Fitting an antibody to the helices and loop of an amidohydrolase

This site posed two chemical problems at once. Its helices displayed charged side chains of both signs, which need polar partners when buried, while the neighboring loop offered mostly small residues and backbone. The target was N-formylglutamate amidohydrolase from Tetrasphaera, possibly just one domain of it, and the binder was an antibody Fv. All structures and binding effects described here were computed, not measured.

Target sequence: MRSPFVLLDVHSDNHRRHGADAPPEPVADNPEVNVGTGSVDRSRFGPLIERFMTDLADPSLGCGPVDVRENVKFEGRQLAWWVHDRYPRVGCVLALEFEKTFMDEWTGVPDEQKIACATANLAAPLPGIETELDRLP

Starting Fv: VH: QVQLQESGPGLVAPSQSLSITCTVSGFSLLLYPVNWVRQPPGKGLEWLGMINAVGNTFYNSALKSRLSISKDNSKSQVFLKMNSLHTDDTARYYCARYNSRELDYWGQGTTVTVSS VL: DIVLTQSPASLSASVGETVTITCRASGNVNDYLAWYQQKQGKSPQLLVYYASRLADGVPSRFSGSGSGTQYSLKINSLQPDDFGSYYCQHYYNGLLTFGGGTKLEIK

The two are predicted to dock like this:
């Protein structure tokens, strides 16, 4: 495989892990979005990761501020390790985990406005990813 | 192929309003913010404002009270409106595509002259 | 708000010379600084982004450098096509600012 690619491995988790009426998990340890990059080849994909992180966090590109942090809750997931092992210079997996603030996380009832906002915020860095992929040697 | 093209009135009287349309092709306004920039004759570039992919707007603070940016995603058009024109608003007006902190594609620009 | 101050405001140089244009920011811009070229009668074109990275199709005789508040654009072996105006630019959280420009003229 000669063409470089980015794979977004997207997951979500409850921000009130101890029940609907419990306080949310501590902010210091629980960003709104954790991006795991621990096994990415940063010598090749460093600029792409930097651009992705800053675009995802930029409040002016989506629906306002996003608490995006790299490698706080986890640094990698099994899919990322597998892809980077198989495609060491061409594959870049960004392992994303979102807090479930866009739906009632205990009943499953969606919040349509929060879903639209999360979608817009996740879409904001896509043009930059495409640009950085086109600029790789 | 990415293209932006501005269309404006050419000549406008002082105290009236300016309306310019930017028609884009080769990319989606649902993914890319668009910016407005002007250049008075013989002078430098002045940023006017931005509309992001979801329709939120940001403006040059010195001009904010007179500016309005909007878009129609289905027509691939972005609109600039400026009220209460002065002769100092005579300039070439550009729209440009935002990508990751830069303006990577620009229109040809349209000249607007504000004169009695 | 960040203010970008370019120097010199104008510069005369001959084909084959090397020139350097500077951009000073009123505060740390963390390498989020771009350079644009505008040839007479044309739209600006992106040359450099993130302080030092060349945009697509830009010849390697152009280079950007700097950090913090001090940035430079260097043009080695000037060609006739390089004459025009150059602008630095910064963006942060929805607000975009240009430097005042540098006009590069043939001597």
């Amino acid at each position: 495989m000669r063409s470089p690619f980015v794979l977004l491995d997207v997951h979500s988790d409850n921000h009130r892990r101890h029940g609907a009426d419990a306080p949310p998990e501590p902010v210091a340890d629980n960003p709104e979005v954790n991006v795991g990059t621990g096994s990415v080849d940063r010598s090749r994909f460093g600029p792409l990761i930097e651009r992705f992180m800053t675009d995802l966090a930029d409040p002016s590109l989506g629906c306002g501020p996003v608490d995006v942090r790299e490698n706080v809750k986890f640094e990698g997931r099994q899919l990322a390790w597998w892809v980077h092992d198989r495609y060491p210079r061409v594959g870049c997996v960004l392992a994303l985990e979102f807090e479930k603030t866009f739906m009632d996380e205990w009943t499953g009832v969606p919040d349509e406005q929060k879903i639209a906002c999360a979608t817009a915020n996740l879409a904001a860095p896509l043009p930059g990813i495409e640009t950085e992929l086109d600029r790789l040697p | 192929q990415v293209q932006l093209q501005e269309s404006g009135p050419g000549l406008v009287a002082p105290s009236q309003s300016l309306s310019i349309t930017c028609t884009v092709s080769g990319f989606s306004l649902l993914l890319y913010p668009v910016n407005w920039v002007r250049q008075p004759p013989g002078k430098g570039l002045e940023w006017l404002g931005m509309i992001n992919a979801v329709g939120n707007t940001f403006y040059n603070s010195a001009l904010k009270s007179r500016l309005s940016i909007s878009k129609d995603n289905s027509k691939s058009q972005v609109f600039l409106k400026m009220n209460s024109l002065h002769t100092d608003d005579t300039a070439r007006y550009y729209c440009a595509r935002y990508n990751s902190r830069e303006l990577d594609y620009w229109g040809q620009g349209t000249t607007v002259t504000v004169s009695s | 708000d960040i203010v970008l101050t370019q120097s010199p405001a104008s510069l005369s140089a001959s084909v084959g010379e090397t020139v350097t244009i500077t951009c000073r920011a009123s505060g740390n811009v963390n390498d989020y600084l771009a350079w644009y070229q505008q040839k007479q009668g044309k739209s600006p074109q992106l040359l450099v982004y993130y302080a030092s990275r060349l945009a697509d199709g830009v010849p390697s005789r152009f280079s950007g450098s700097g950090s913090g508040t001090q940035y430079s654009l260097k043009i080695n072996s000037l060609q006739p096509d390089d004459f025009g105006s150059y602008y630095c630019q910064h963006y942060y959280n929805g607000l975009l600012t240009f430097g005042g420009g540098t006009k590069l003229e043939i001597k």

Residues are numbered sequentially along each chain, not by an antibody convention. Initially, heavy-chain CDR-H2 and light-chain CDR-L3 met the target loop from Asp58 to Gly62, while CDR-H3 reached the helical residues Arg51, Asp55, Pro127 and Thr131. Each variant was built on, and compared with, the best design so far, called the template.

The first variant was heavy-chain L31V + light-chain Y91N. Leu31 in CDR-H1 grazed target Ala123 and Pro127, while Tyr91 in CDR-L3 lay against target Asp58 and hydrogen-bonded to it and to Ser60. Predicted binding was much weaker, and no reliable pose emerged. Both side chains shrank and may have left gaps, but their effects could not be separated.

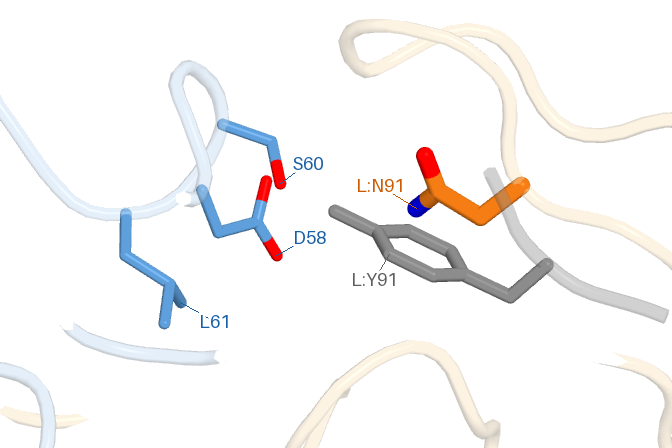
Light-chain Y91N is shown near target Asp58, Ser60 and Leu61, with the old side chain gray, the new one orange and target residues blue. Throughout, dashed lines are the polar contacts of just the one model drawn; the text counts only contacts that most of the models share.

Heavy-chain N99Q lengthened a CDR-H3 residue that rested on target Pro127 and hydrogen-bonded to Thr131. This was predicted to destabilize the complex severely, leaving its geometry uncertain. Since the amide was retained, the extra methylene probably pushed it out of a snug fit.

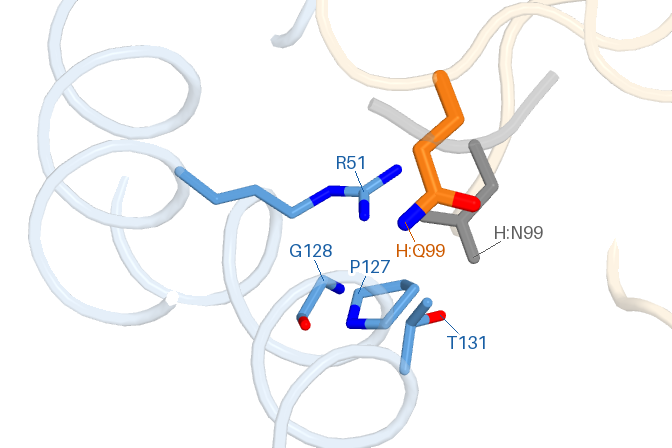
Heavy-chain N99Q is shown with target Arg51, Pro127, Gly128 and Thr131.

Heavy-chain N56S + light-chain Y91R altered two contacts with the target loop: the hydrogen bond from CDR-H2 Asn56 to the Gly62 backbone, and the hold of Tyr91 on Asp58 and Ser60. The pair was predicted to impair binding greatly, and no dependable arrangement was found. Serine may have been too short, or arginine awkward to accommodate despite the nearby aspartate.

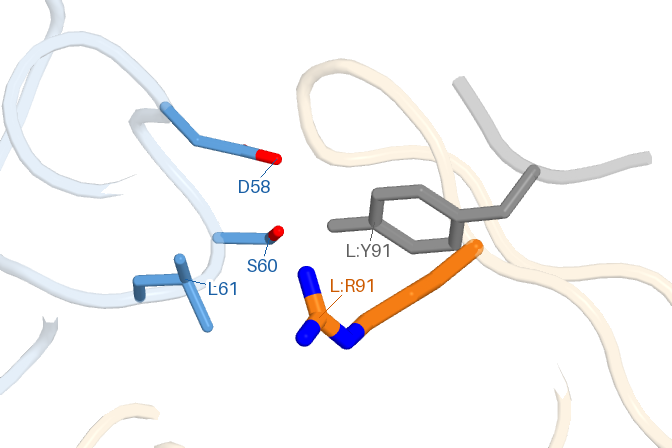
Light-chain Y91R is shown with target Asp58, Ser60 and Leu61.

Light-chain Y91F removed only the hydroxyl from the tyrosine that bonded to target Asp58 and Ser60. Predicted binding was essentially unchanged. Phenylalanine merely brushed those residues, suggesting that the hydrogen bonds had added little, perhaps because water could satisfy the same groups.

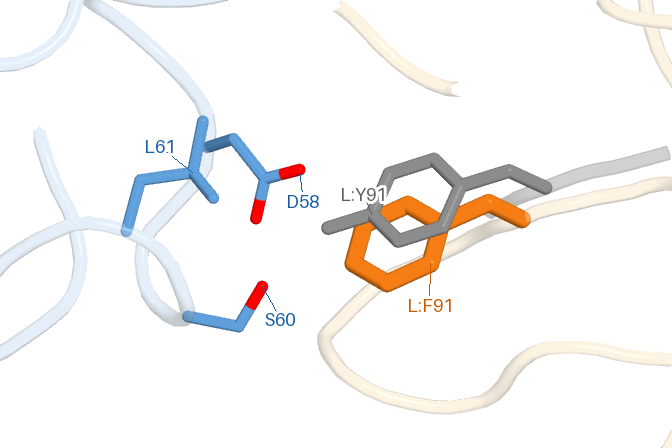
Light-chain Y91F is shown beside target Asp58, Ser60 and Leu61.

Light-chain A55S added a hydroxyl to a CDR-L2 residue in glancing contact with target Arg135. It was predicted to leave stability about the same. Serine found no lasting partner on the target, as might be expected at the rim of an interface.

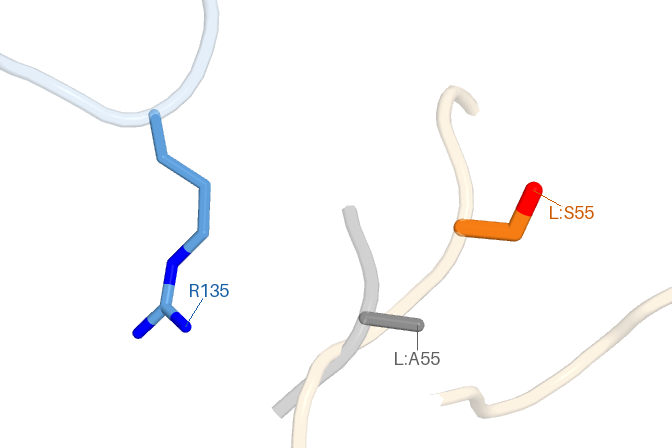
Light-chain A55S is shown beside target Arg135.

Next came heavy-chain E102D + light-chain Y32K. Glu102 in CDR-H3 formed a salt bridge with target Arg51, and Tyr32 in CDR-L1 just reached target Thr54. Predicted binding became far weaker, with no trustworthy pose. The shorter aspartate might have strained the salt bridge, or lysine might have brought unwelcome positive charge near Arg51; neither was tried alone.

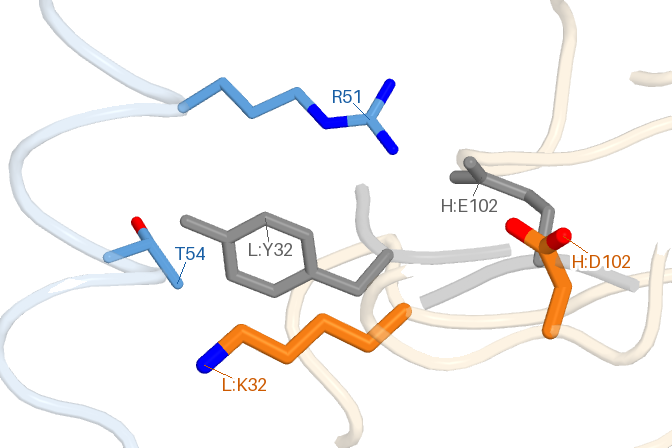
Heavy-chain E102D + light-chain Y32K is shown with target Arg51 and Thr54.

Light-chain Y91Q put a flexible amide in place of the ring lying against target Asp58 and bonded to it and Ser60. The mutation was predicted to impair binding. Glutamine kept only the bond to Ser60. Heavy-chain Tyr98 gained bonds to target Asp58 and Ser60, and heavy-chain Pro33 met Leu61, but heavy-chain Asn99 left Pro127 and light-chain Gly94 lost its bond to Ser60. Given the phenylalanine result, the ring may have helped to seat this particular template.

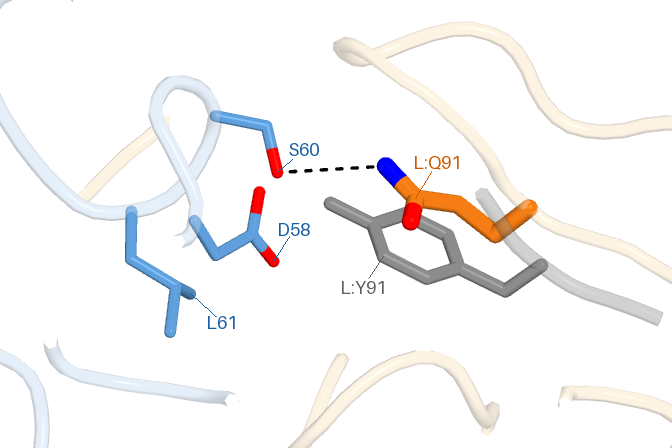
Light-chain Y91Q is shown with target Asp58, Ser60 and Leu61.

Heavy-chain R101Y replaced a CDR-H3 arginine that made only slight contact with target Thr54. Predicted binding was weaker, and the variant could not be placed with confidence. So faint a contact did not explain the loss, though positive charge near target Asp55 may have been useful.

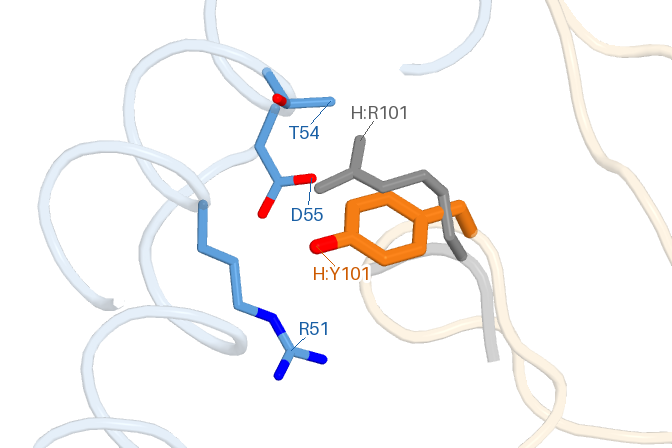
Heavy-chain R101Y is shown with target Arg51, Thr54 and Asp55.

In heavy-chain N56R + light-chain L96A, the asparagine had bonded to the target Gly62 backbone, whereas the CDR-L3 leucine had no persistent target contact. The combination was predicted to stabilize the complex and became the template. Arg56 bonded to the backbone of both Pro59 and Gly62 and lay against Cys63, while Ala96 stayed off the target. New hydrogen bonds joined heavy-chain Tyr98 to target Asp58, heavy-chain Asn99 to Arg51, and light-chain Tyr32 to Thr54. Meanwhile heavy-chain Asn52 left target Leu61, and light-chain Tyr91 left Asp58. Arginine's reach could suit an exposed backbone, but the smaller alanine might equally have let the binder's loops resettle, so neither could take the credit alone.

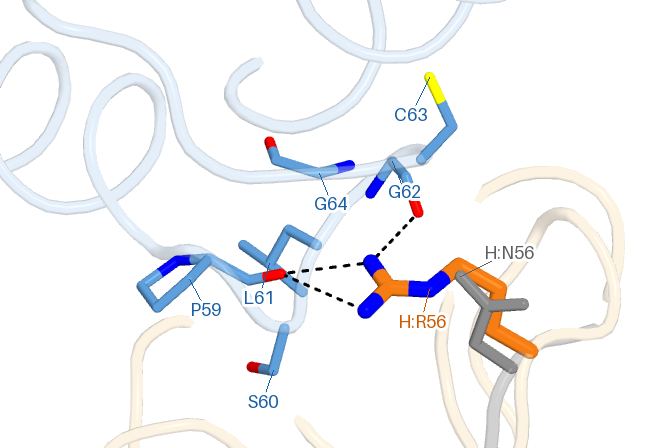
Heavy-chain N56R is shown along the target loop from Pro59 to Gly64.

Heavy-chain Y98F + light-chain G94N was built on this template. Tyr98 in CDR-H3 bonded to target Asp58 and leaned on Leu61, while Gly94 in CDR-L3 now only skimmed Ser60. A large destabilization was predicted, and no convincing pose remained. Adding a side chain at the glycine may have crowded or distorted CDR-L3, although the pairing left the cause open.

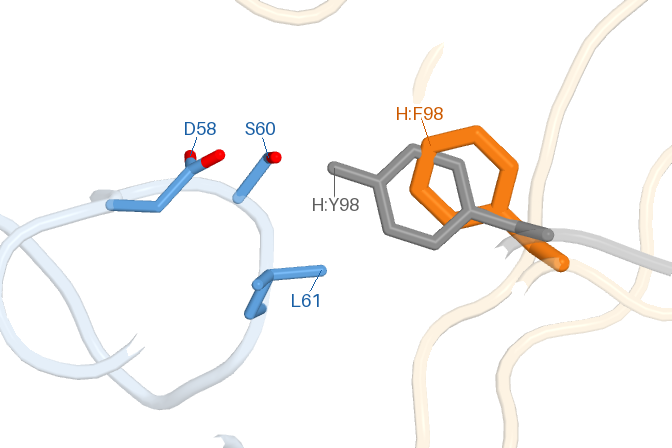
Heavy-chain Y98F is shown with target Asp58, Ser60 and Leu61.

Heavy-chain Y98Q gave up the whole tyrosine that touched target Asp58 and Leu61. It was predicted to improve binding and was carried forward in the template. Glutamine itself hardly met Leu61, and the gains lay elsewhere: heavy-chain Arg101 formed a salt bridge with target Asp55, light-chain Arg53 formed one with Glu132, and the light-chain Leu54 backbone bonded to Arg135. Heavy-chain Ser100 lost its packing against target Arg51. Removing the ring, which phenylalanine had retained, perhaps let the Fv settle better against the helices.

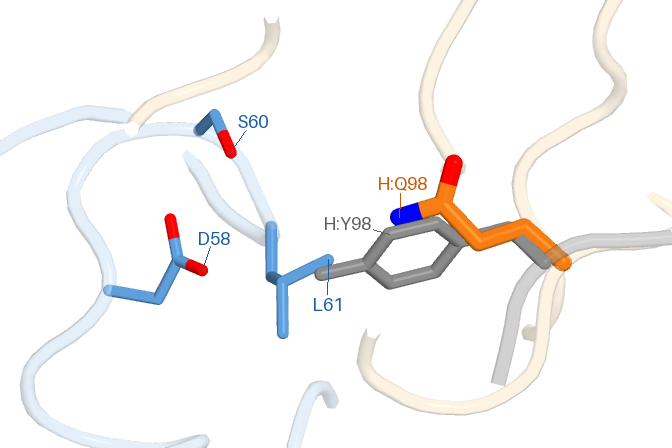
Heavy-chain Y98Q is shown beside target Asp58, Ser60 and Leu61.

Heavy-chain R56I exchanged the arginine that bonded to the target Pro59 and Gly62 backbone and lay on Cys63 for a branched hydrocarbon. Predicted binding hardly moved, so arginine stayed. Isoleucine kept just the Cys63 contact, suggesting that nonpolar packing could suffice here and that the backbone bonds were dispensable.

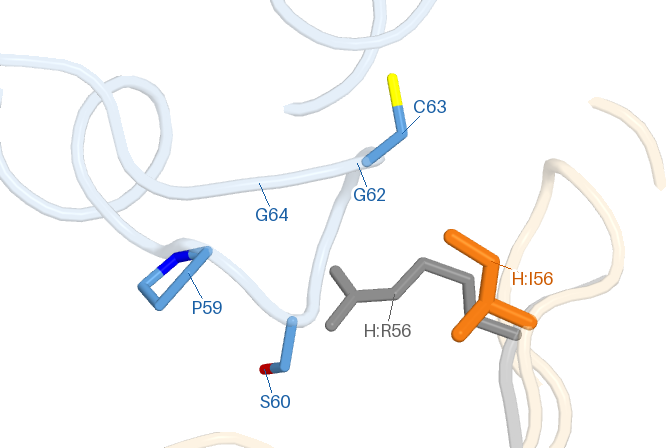
Heavy-chain R56I is shown with target Pro59, Ser60, Gly62, Cys63 and Gly64.

Heavy-chain M50N made a CDR-H2 residue that lightly touched target Ser60 shorter and more polar. No appreciable change in stability was predicted, and methionine was retained. Asparagine made no consistent target contact, so the original touch had probably contributed little.

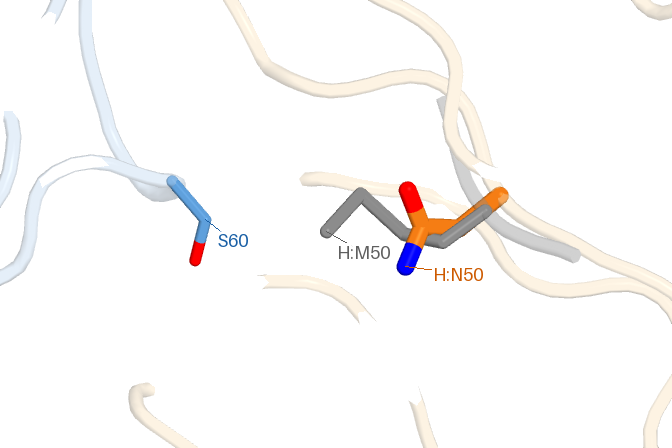
Heavy-chain M50N is shown near target Ser60.

Light-chain Y91K replaced a tyrosine that by now held only its hydrogen bond to target Ser60. Predicted binding was about the same, and the template stood. Lysine did not engage the target steadily. This tolerance, unlike the earlier response to glutamine, may have arisen because the ring had already moved off Asp58, though the different substitutions prevented a direct comparison.

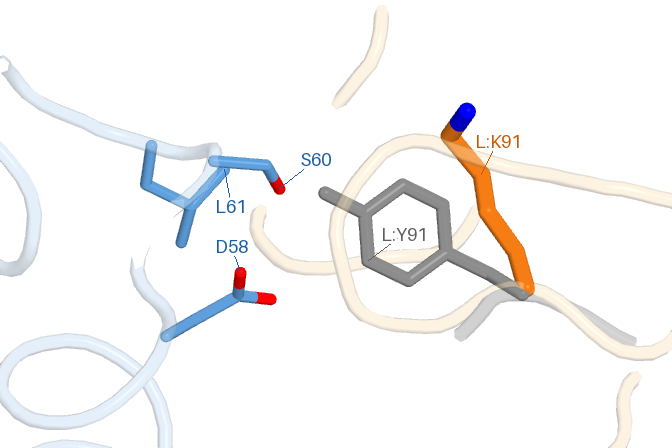
Light-chain Y91K is shown with target Asp58, Ser60 and Leu61.

The best design overall carried heavy-chain N56R + Y98Q and light-chain L96A. Its predicted binding was much stronger than that of the starting Fv, and its modelled interface was moderately confident.

Final Fv: VH: QVQLQESGPGLVAPSQSLSITCTVSGFSLLLYPVNWVRQPPGKGLEWLGMINAVGRTFYNSALKSRLSISKDNSKSQVFLKMNSLHTDDTARYYCARQNSRELDYWGQGTTVTVSS VL: DIVLTQSPASLSASVGETVTITCRASGNVNDYLAWYQQKQGKSPQLLVYYASRLADGVPSRFSGSGSGTQYSLKINSLQPDDFGSYYCQHYYNGLATFGGGTKLEIK

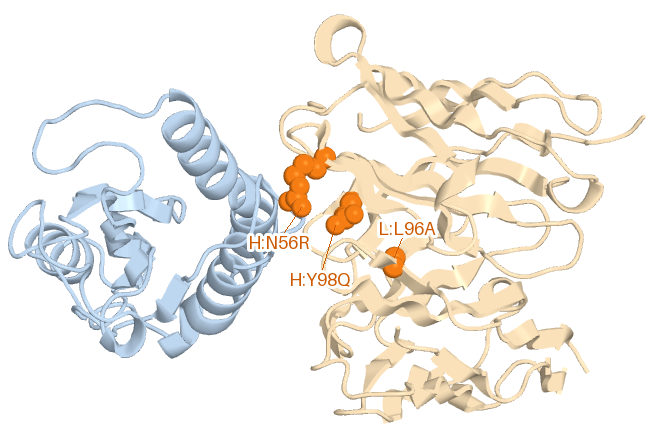
The whole final complex is shown with the target pale blue, the binder pale orange and the side chains that differ from the start as orange spheres.

Against the target helices, the predictions favored complementary charges and polar groups of the right length. Heavy-chain Asn99 fitted among target Arg51, Pro127 and Thr131, Ser100 bonded to Arg51 and Asp55, and Arg101 and Glu102 paired with Asp55 and Arg51, respectively. Light-chain Arg53 bridged target Glu50 and Glu132 while light-chain Tyr49 held Arg135, though neither was varied. Along the target loop, the predictions favored glutamine over tyrosine at heavy-chain 98, and accepted arginine or isoleucine against Cys63 at heavy-chain 56. Light-chain 91 preferred a ring while it lay on Asp58, but later tolerated lysine.

The predictions argued against lengthening heavy-chain Asn99 or trading heavy-chain Arg101 for tyrosine. With less certainty, because they were only tried in pairs, they also discouraged shortening heavy-chain Glu102, placing lysine at light-chain 32 and adding a side chain at light-chain Gly94.